Client: The target is a beta-hydroxyacyl-ACP dehydratase from Planctomycetota, possibly just one domain of it. Its sequence is MPPKPLMDLDAMDTGRVVAGPEEVRRCNRQRYEMEQLDGILHLDTEEGIAVGFKDVGGDEFWVRGHIPGRPLLPGVLMCEAAAQLSSYLYGKMFGAEKFLGFGGMEDVKFRSAVVPGDRLVLVAKAEDIRPRRVVCRCQGFVDGRMVYEGTIIGMPM

The starting design, a 66-residue minibinder, is GPLSLDESYRALKKKFPAMEIIPMKFKGKNVLVVKAKKRKGPALAFSENGKQLSDEDFEKIYELFP

Predicted starting complex, target first:
């Protein structure tokens, strides 16, 4: 039984992109093939919540090899996308001088496959923020179905 | 030279415009705490001259924050 959603995504205007890839790059250091976010749909720096998305492409680097003839978004790239969303949230809250290094992950579950053509919608909620350690609880959805959940442990650096 | 409390407050507010900057006393000295508005605990703490506090002192401040 999937856990409760961190945010009511049905109440959101998912057609409104509030920050594009260039705005994400102002907080995040990943570039090119390592960029796993296409934009931001919601940001609440008072609560510490962000919602982002990845439009899963048919020409991404993993498609030919994971799995030949049956492209499936690697689960580890869902973890990476969640970490990039957490780093964006951190940068919007505390400025872009530091980014959030990926220090660990806990309680990761991949609940359904994600394929080219899907939009992966990610939610990150900061659960604990300390000078050297930030903990974000994250969830991922395709068409309203939870496909991913996990906790991202970040290190400001 | 060292910043005044007011100068440090303004610098932190400029650096963290989305955050609350809260002056308080710690070990008889002024400190400045950076906190998200709707969260309970602080995220960062600085001395009155703008230097980030040690991890040990931050944890003590965190425990004191209501």
């Amino acid at each position: 039984m999937p856990p409760k959603p961190l945010m009511d995504l049905d109440a959101m205007d998912t057609g409104r992109v509030v920050a594009g890839p260039e705005e994400v790059r102002r907080c995040n250091r990943q570039r090119y093939e390592m960029e796993q976010l296409d934009g931001i749909l919601h940001l609440d720096t008072e609560e510490g919540i962000a919602v982002g998305f990845k439009d899963v492409g048919g020409d991404e680097f993993w498609v030919r090899g994971h799995i030949p003839g049956r492209p499936l978004l690697p689960g580890v790239l869902m973890c990476e996308a969640a970490a990039q969303l957490s780093s964006y949230l951190y940068g919007k809250m505390f400025g872009a001088e530091k980014f959030l290094g990926f220090g660990g992950m806990e309680d990761v579950k991949f609940r359904s496959a994600v394929v080219p053509g899907d939009r992966l919608v990610l939610v990150a909620k900061a659960e604990d923020i300390r000078p050297r350690r930030v903990v974000c609880r994250c969830q991922g959805f395709v068409d309203g179905r939870m496909v991913y959940e996990g906790t991202i442990i970040g290190m400001p650096m | 030279g060292p910043l005044s409390l007011d100068e440090s407050y303004r610098a932190l507010k400029k650096k963290f415009p989305a955050m609350e900057i809260i002056p308080m006393k710690f070990k008889g000295k002024n400190v400045l705490v950076v906190k998200a508005k709707k969260r309970k605990g602080p995220a960062l703490a600085f001395s009155e001259n703008g230097k980030q506090l040690s991890d040990e002192d931050f944890e003590k401040i965190y425990e004191l924050f209501p």

Where is the site?

Consultant: It spans the target's loop at T45 to E47, helical residues K92 to F94 with nearby E97, and the strand from A126 to R130, leading into P131 and R132. All structures and binding effects here are computed predictions, plausible but unmeasured. Each candidate makes substitutions at binder positions and is compared with the reference, the best design so far, which changes only when beaten.

Client: In the binder's first helix, K15 forms a salt bridge with the target's E97. Does K to L at position 15 leave the target bound more firmly?

Consultant: No, less firmly, by prediction, and no reliable pose emerges. Leucine cannot pair with E97, which may explain the loss.

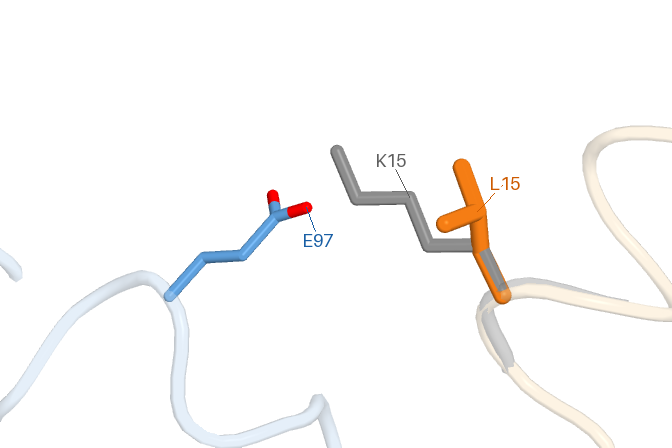
K to L at position 15, overlaid on the earlier pose near E97, with the old side chain gray, the new one orange and target residues blue. Each close-up shows one of several predicted models, with close polar atoms joined by dashes; the text counts only contacts that most of the models share.

Client: The binder's third strand rests A43 on target F94 and I129, and its second helix rests F58 on R130 and P131. Would it bind better or worse with A to P at position 43 and F to E at position 58?

Consultant: Worse, apparently, with no dependable predicted pose. Proline can distort a strand and glutamate gives up aromatic packing, so either could be responsible.

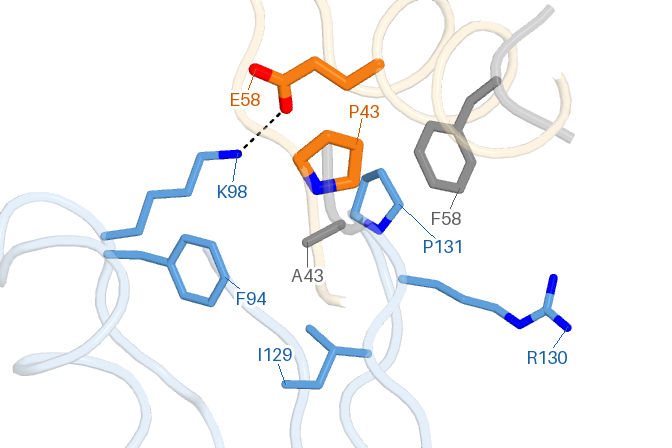
A to P at position 43 and F to E at position 58, with target F94, I129, R130 and P131.

Client: How should V to L at position 34 with E to D at position 59 rank? The second-strand valine has no steady target contact, while the helical glutamate pairs with R130.

Consultant: Below the reference, in a prediction that leaves the pose uncertain. Aspartate may be too short for that bridge, or leucine may disturb the binder's fold.

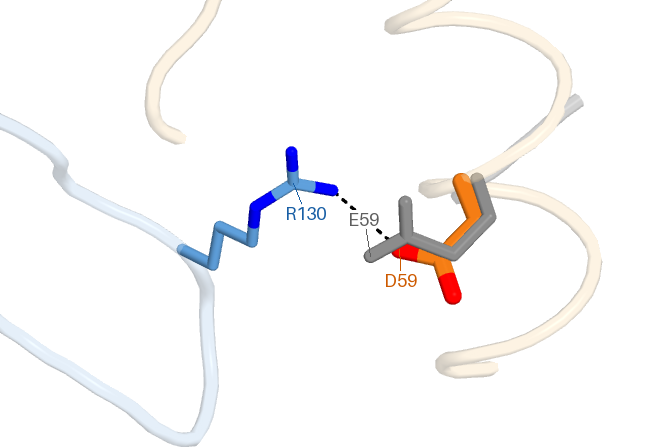
E to D at position 59, with target R130.

Client: The binder's Y62, also in the second helix, lies against R130. Does Y to K at position 62 give a firmer hold?

Consultant: No, a looser one is predicted, without a trustworthy pose. Losing a ring that can lie flat against arginine probably hurts, as might the added positive charge.

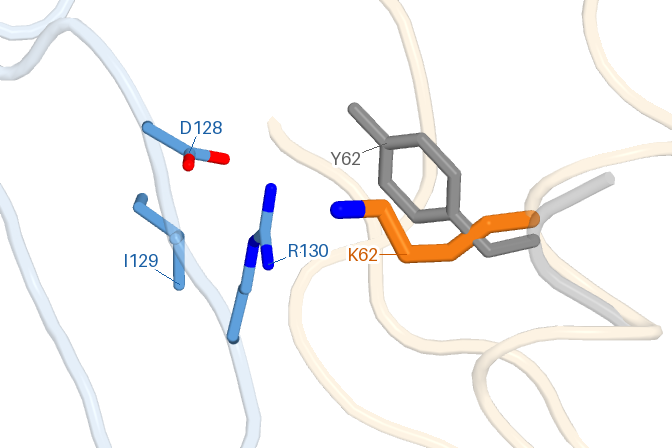
Y to K at position 62, with target D128, I129 and R130.

Client: The binder's loop residue R39 hydrogen-bonds to the backbone of target E47, A126 and E127, and touches A126 and I129. Is binding better or worse after R to M at position 39?

Consultant: Better, as modelled, so this becomes the reference. Methionine gives up those hydrogen bonds but lies along A126 through I129, while the binder's K38 gains a salt bridge with E47. A flexible nonpolar chain seems to suit this spot, perhaps because it costs less to bury than a charge.

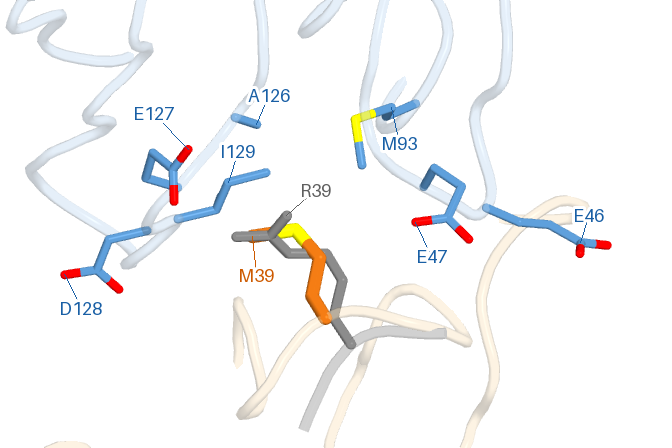
R to M at position 39, with target E47, M93 and A126 through I129.

Client: Where does M to E at position 19 rank? That loop methionine nestles against the target's M93 and F94.

Consultant: Below the reference, by prediction. Glutamate still touches F94 but loses M93, and a charge is probably ill suited to this hydrophobic patch.

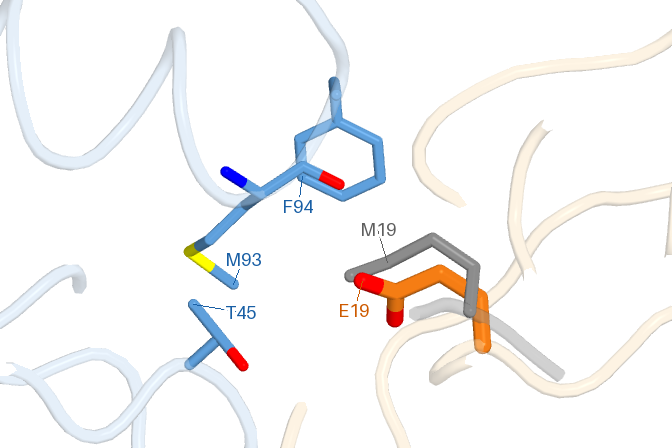
M to E at position 19, with target T45, M93 and F94.

Client: In the binder's loops, F16 touches target F94 and K37 touches E46. Do F to Y at position 16 and K to A at position 37 tighten the hold?

Consultant: Yes, it is predicted to be firmer, and both carry forward. Each new residue keeps its predecessor's partner, so the contacts neither explain the gain nor assign the credit.

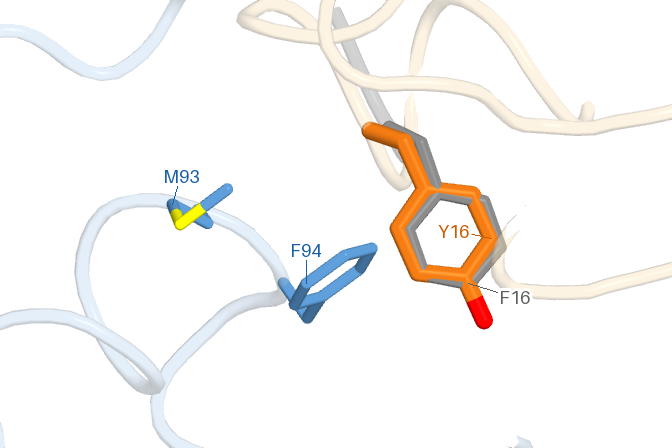
F to Y at position 16, with target M93 and F94.

Client: Would binding be better or worse with K to N at position 15 and Y to D at position 62? The lysine pairs with E97 and the tyrosine rests on R130.

Consultant: Worse, the prediction says. Asparagine merely grazes F94, aspartate forms a salt bridge with R130, and the binder's M39 reaches E47. The new bridge may not repay the loss of both the old one and the ring.

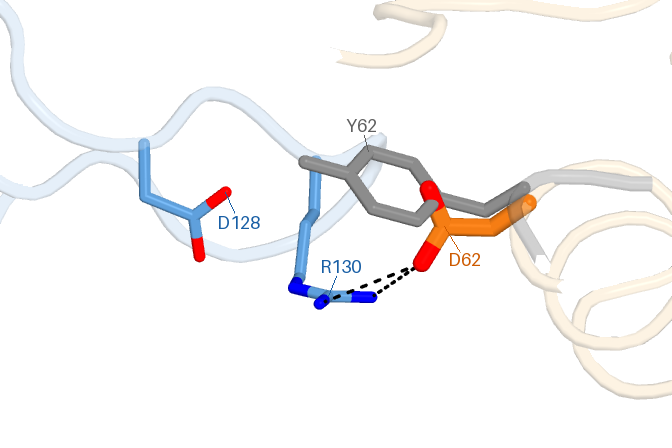
Y to D at position 62, with target D128 and R130.

Client: How do A to L at position 18 and E to K at position 20 rank together? The loop alanine touches target T45, while the first-strand glutamate has no lasting contact.

Consultant: Above the reference in predicted binding, and both are kept. Leucine stays on T45, perhaps covering it better, and lysine finds no steady partner, though the charge reversal could matter. The binder's K15 loses its E97 bridge, so a gain is possible without it.

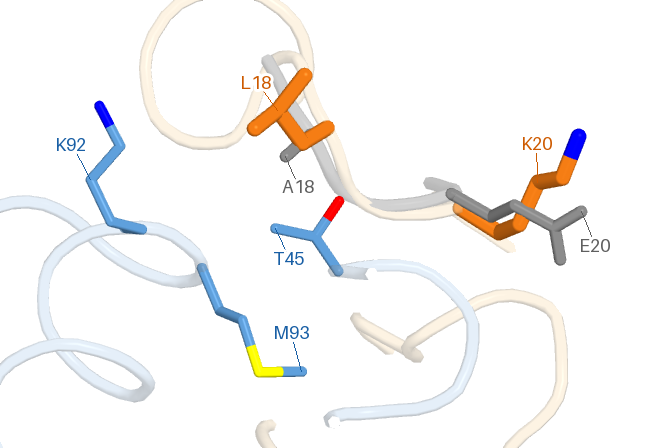
A to L at position 18 and E to K at position 20, with target T45, K92 and M93.

Client: Is the target held more firmly after A to K at position 37, G to K at position 41 and Y to H at position 62? The alanine touches E46, the loop glycine has no regular partner, and the tyrosine rests on R130 and now hydrogen-bonds to D128.

Consultant: Yes, more firmly in the model, making this the reference. Positions 37 and 62 keep their contacts, and 41 still has no steady one. Elsewhere, the binder's K15 and K38 gain bridges to E97 and E46, and its M39 touches E47. Extra positive charge may suit the acidic loop, but no substitution can be singled out.

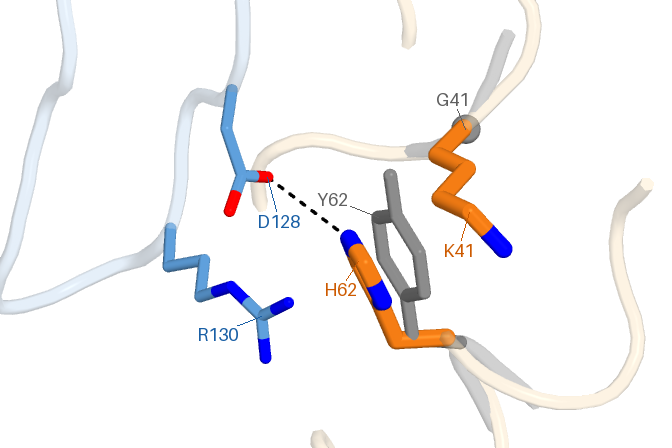
Y to H at position 62 and G to K at position 41, with target D128 and R130.

Client: Is binding better or worse with M to R at position 39 and A to Q at position 43? The methionine touches E47, A126 and I129, and the alanine F94 and I129.

Consultant: Worse, as computed. Arginine hydrogen-bonds to the backbone of A126 and E127, and glutamine keeps alanine's partners. The binder's K38 gains a bridge to E47 but loses its packing there and its backbone bond to E46, while its K37 leaves E46. That fits the earlier preference for methionine, though glutamine may contribute.

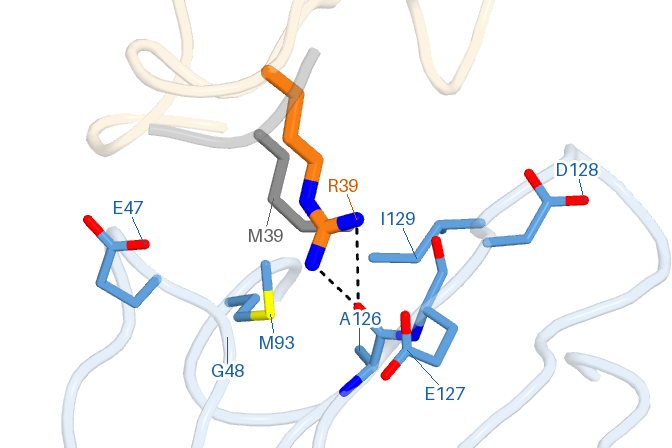
M to R at position 39, with target E47, M93 and A126 through I129.

Client: The binder's L44, in the third strand, leans on target P131. How should L to E at position 44 rank?

Consultant: Below the reference, by prediction. Glutamate still touches P131, but the binder's K15 bridge to E97 and H62 bond to D128 disappear. A charge against the nonpolar proline ring may unsettle the wider fit.

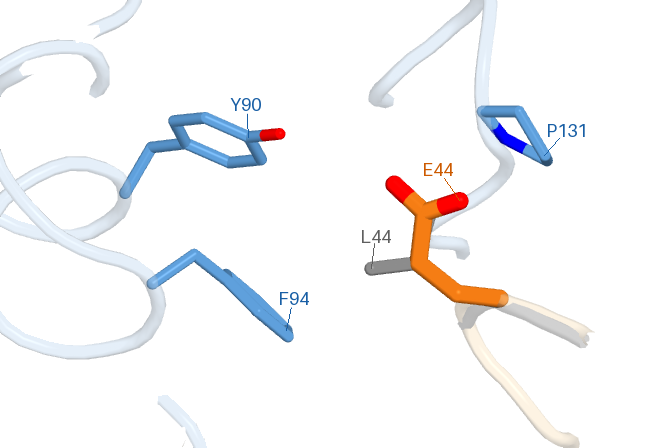
L to E at position 44, with target Y90, F94 and P131.

Client: Do Y to D at position 16, M to N at position 39 and H to D at position 62 bind the target more firmly? The old residues meet F94, the E47, A126 and I129 cluster, and D128 and R130, respectively.

Consultant: No, far less firmly is the prediction, with no credible pose. Three packing side chains become short polar ones, probably stripping away too much contact surface.

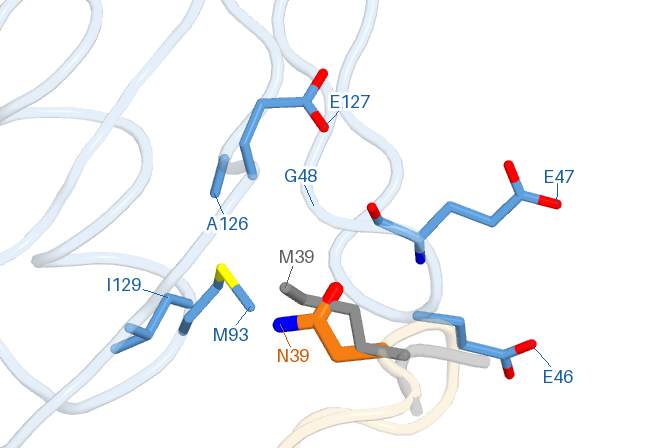
M to N at position 39, overlaid on the earlier pose, with target E47, A126, E127 and I129.

Client: Would binding be better or worse after K to E at position 15, M to R at position 39 and H to R at position 62? The lysine pairs with E97, the methionine touches E47, A126 and I129, and the histidine meets D128 and R130.

Consultant: Far worse, as modelled. Glutamate pairs with target K98 instead, which the binder's Y16 now touches. Arginine at 39 keeps the packing and adds backbone hydrogen bonds. Arginine at 62 bridges to D128 but sits against the like-charged R130. That repulsion may share the blame with the loss of methionine.

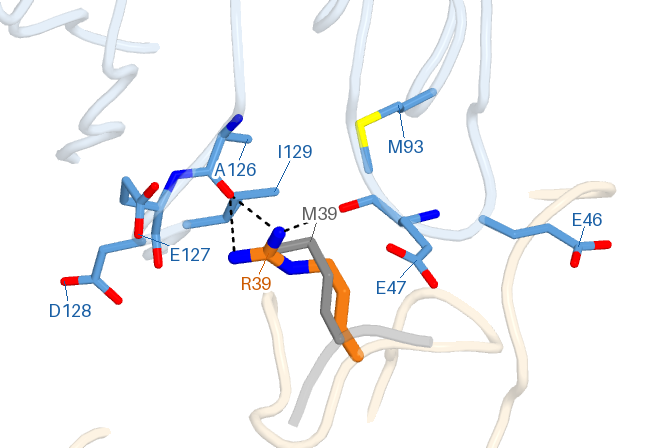
M to R at position 39, with target E47, M93 and A126 through I129.

Client: How would you rank K to E at position 15, M to L at position 19 and H to Y at position 62? The old residues engage E97, the M93 and F94 patch, and D128 and R130, respectively.

Consultant: Below the reference in predicted binding. Glutamate again turns to target K98, leucine touches F94 but misses M93, and tyrosine keeps histidine's contacts while adding a hydrogen bond to R130. Losing E97 or M93 could outweigh that addition.

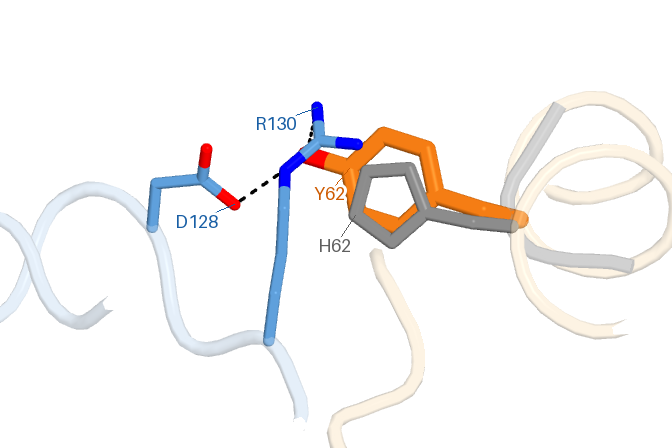
H to Y at position 62, with target D128 and R130.

Client: The binder's L18 rests on T45. Its loop residue K38 touches E46 and E47, holding E46 by both a salt bridge and a backbone hydrogen bond. Do L to Y at position 18 and K to A at position 38 firm up the hold?

Consultant: No, it is predicted to be far weaker. Tyrosine stays on T45, and alanine keeps the backbone bond and E47 contact. The binder's K37 takes over the E46 bridge, its M39 trades E47 for E127, and its links to E97 and D128 vanish. Losing the long lysine probably matters, though tyrosine's bulk could too.

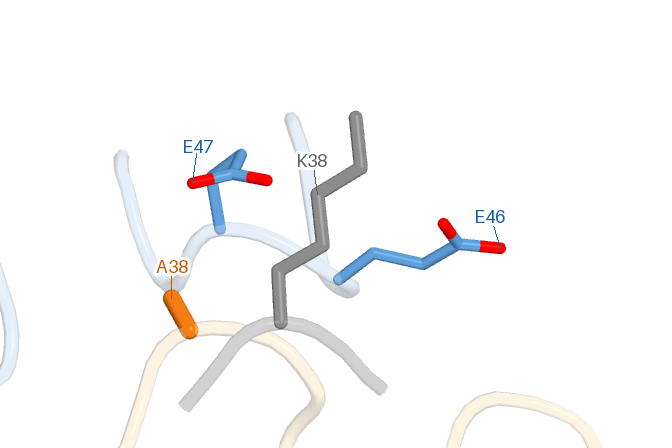
K to A at position 38, with target E46 and E47.

Client: Is binding better or worse with M to I at position 19, K to H at position 38 and D to E at position 55? The methionine covers M93 and F94, the lysine grips E46 and E47, and the second-helix aspartate touches and pairs with R132.

Consultant: Far worse, by prediction, and the pose is unresolved. Isoleucine is shorter and branched, histidine is mostly uncharged, and glutamate moves its charge outward, so any could spoil the fit.

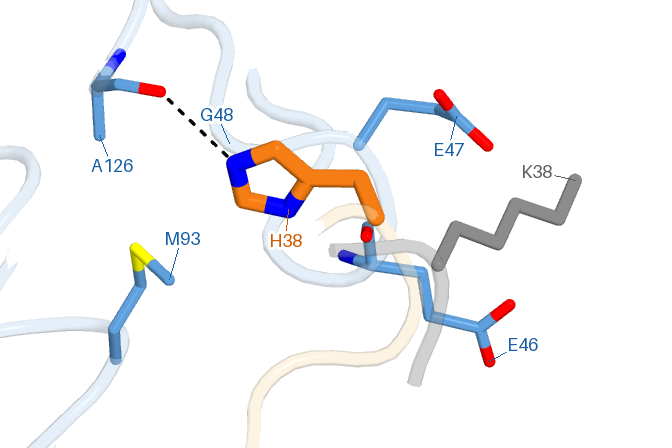
K to H at position 38, with target E46, E47, M93 and A126.

Client: Where do M to V at position 19 and P to W at position 42 rank? The methionine sits on M93 and F94, and the loop proline only brushes I129.

Consultant: Far below the reference, with no convincing predicted pose. Valine may lack the reach, while tryptophan could crowd the site or reshape the loop.

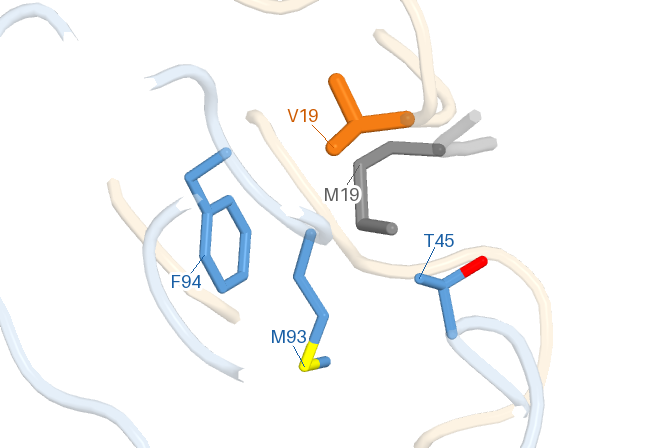
M to V at position 19, with target T45, M93 and F94.

Client: Which design is best overall?

Consultant: The standing reference, with Y16, L18, K20, M39, K41 and H62 differing from the start. It is predicted to bind far better than the start, through a confidently modelled interface. Its sequence is GPLSLDESYRALKKKYPLMKIIPMKFKGKNVLVVKAKKMKKPALAFSENGKQLSDEDFEKIHELFP

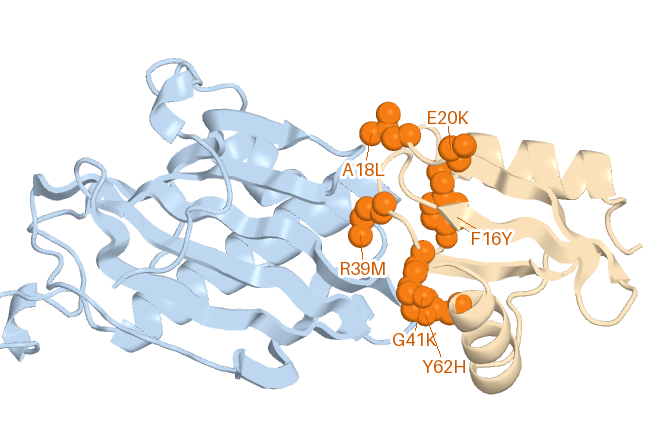
The whole final complex, with the target pale blue, the binder pale orange and side chains that differ from the start as orange spheres.

Client: So what does this target want from a binder?

Consultant: The predictions favor nonpolar packing bordered by matched charges. The clearest single-substitution evidence supports methionine at binder position 39 against target A126 and I129, methionine at 19 on M93 and F94, leucine at 44 on P131, and lysine at 15 near E97. At 62, a ring that rests on R130 and can hydrogen-bond to D128 is favored.

Less separable evidence supports lysine at 38 for E46, aromatics at 16 and 58 for F94 and for R130 and P131, leucine at 18 on T45, alanine at 43, and acids at 55 and 59 for R132 and R130. The predictions argue against glutamate at 19 or 44, arginine at 39 and lysine at 62, and against assuming that an extra hydrogen bond or salt bridge repays lost packing.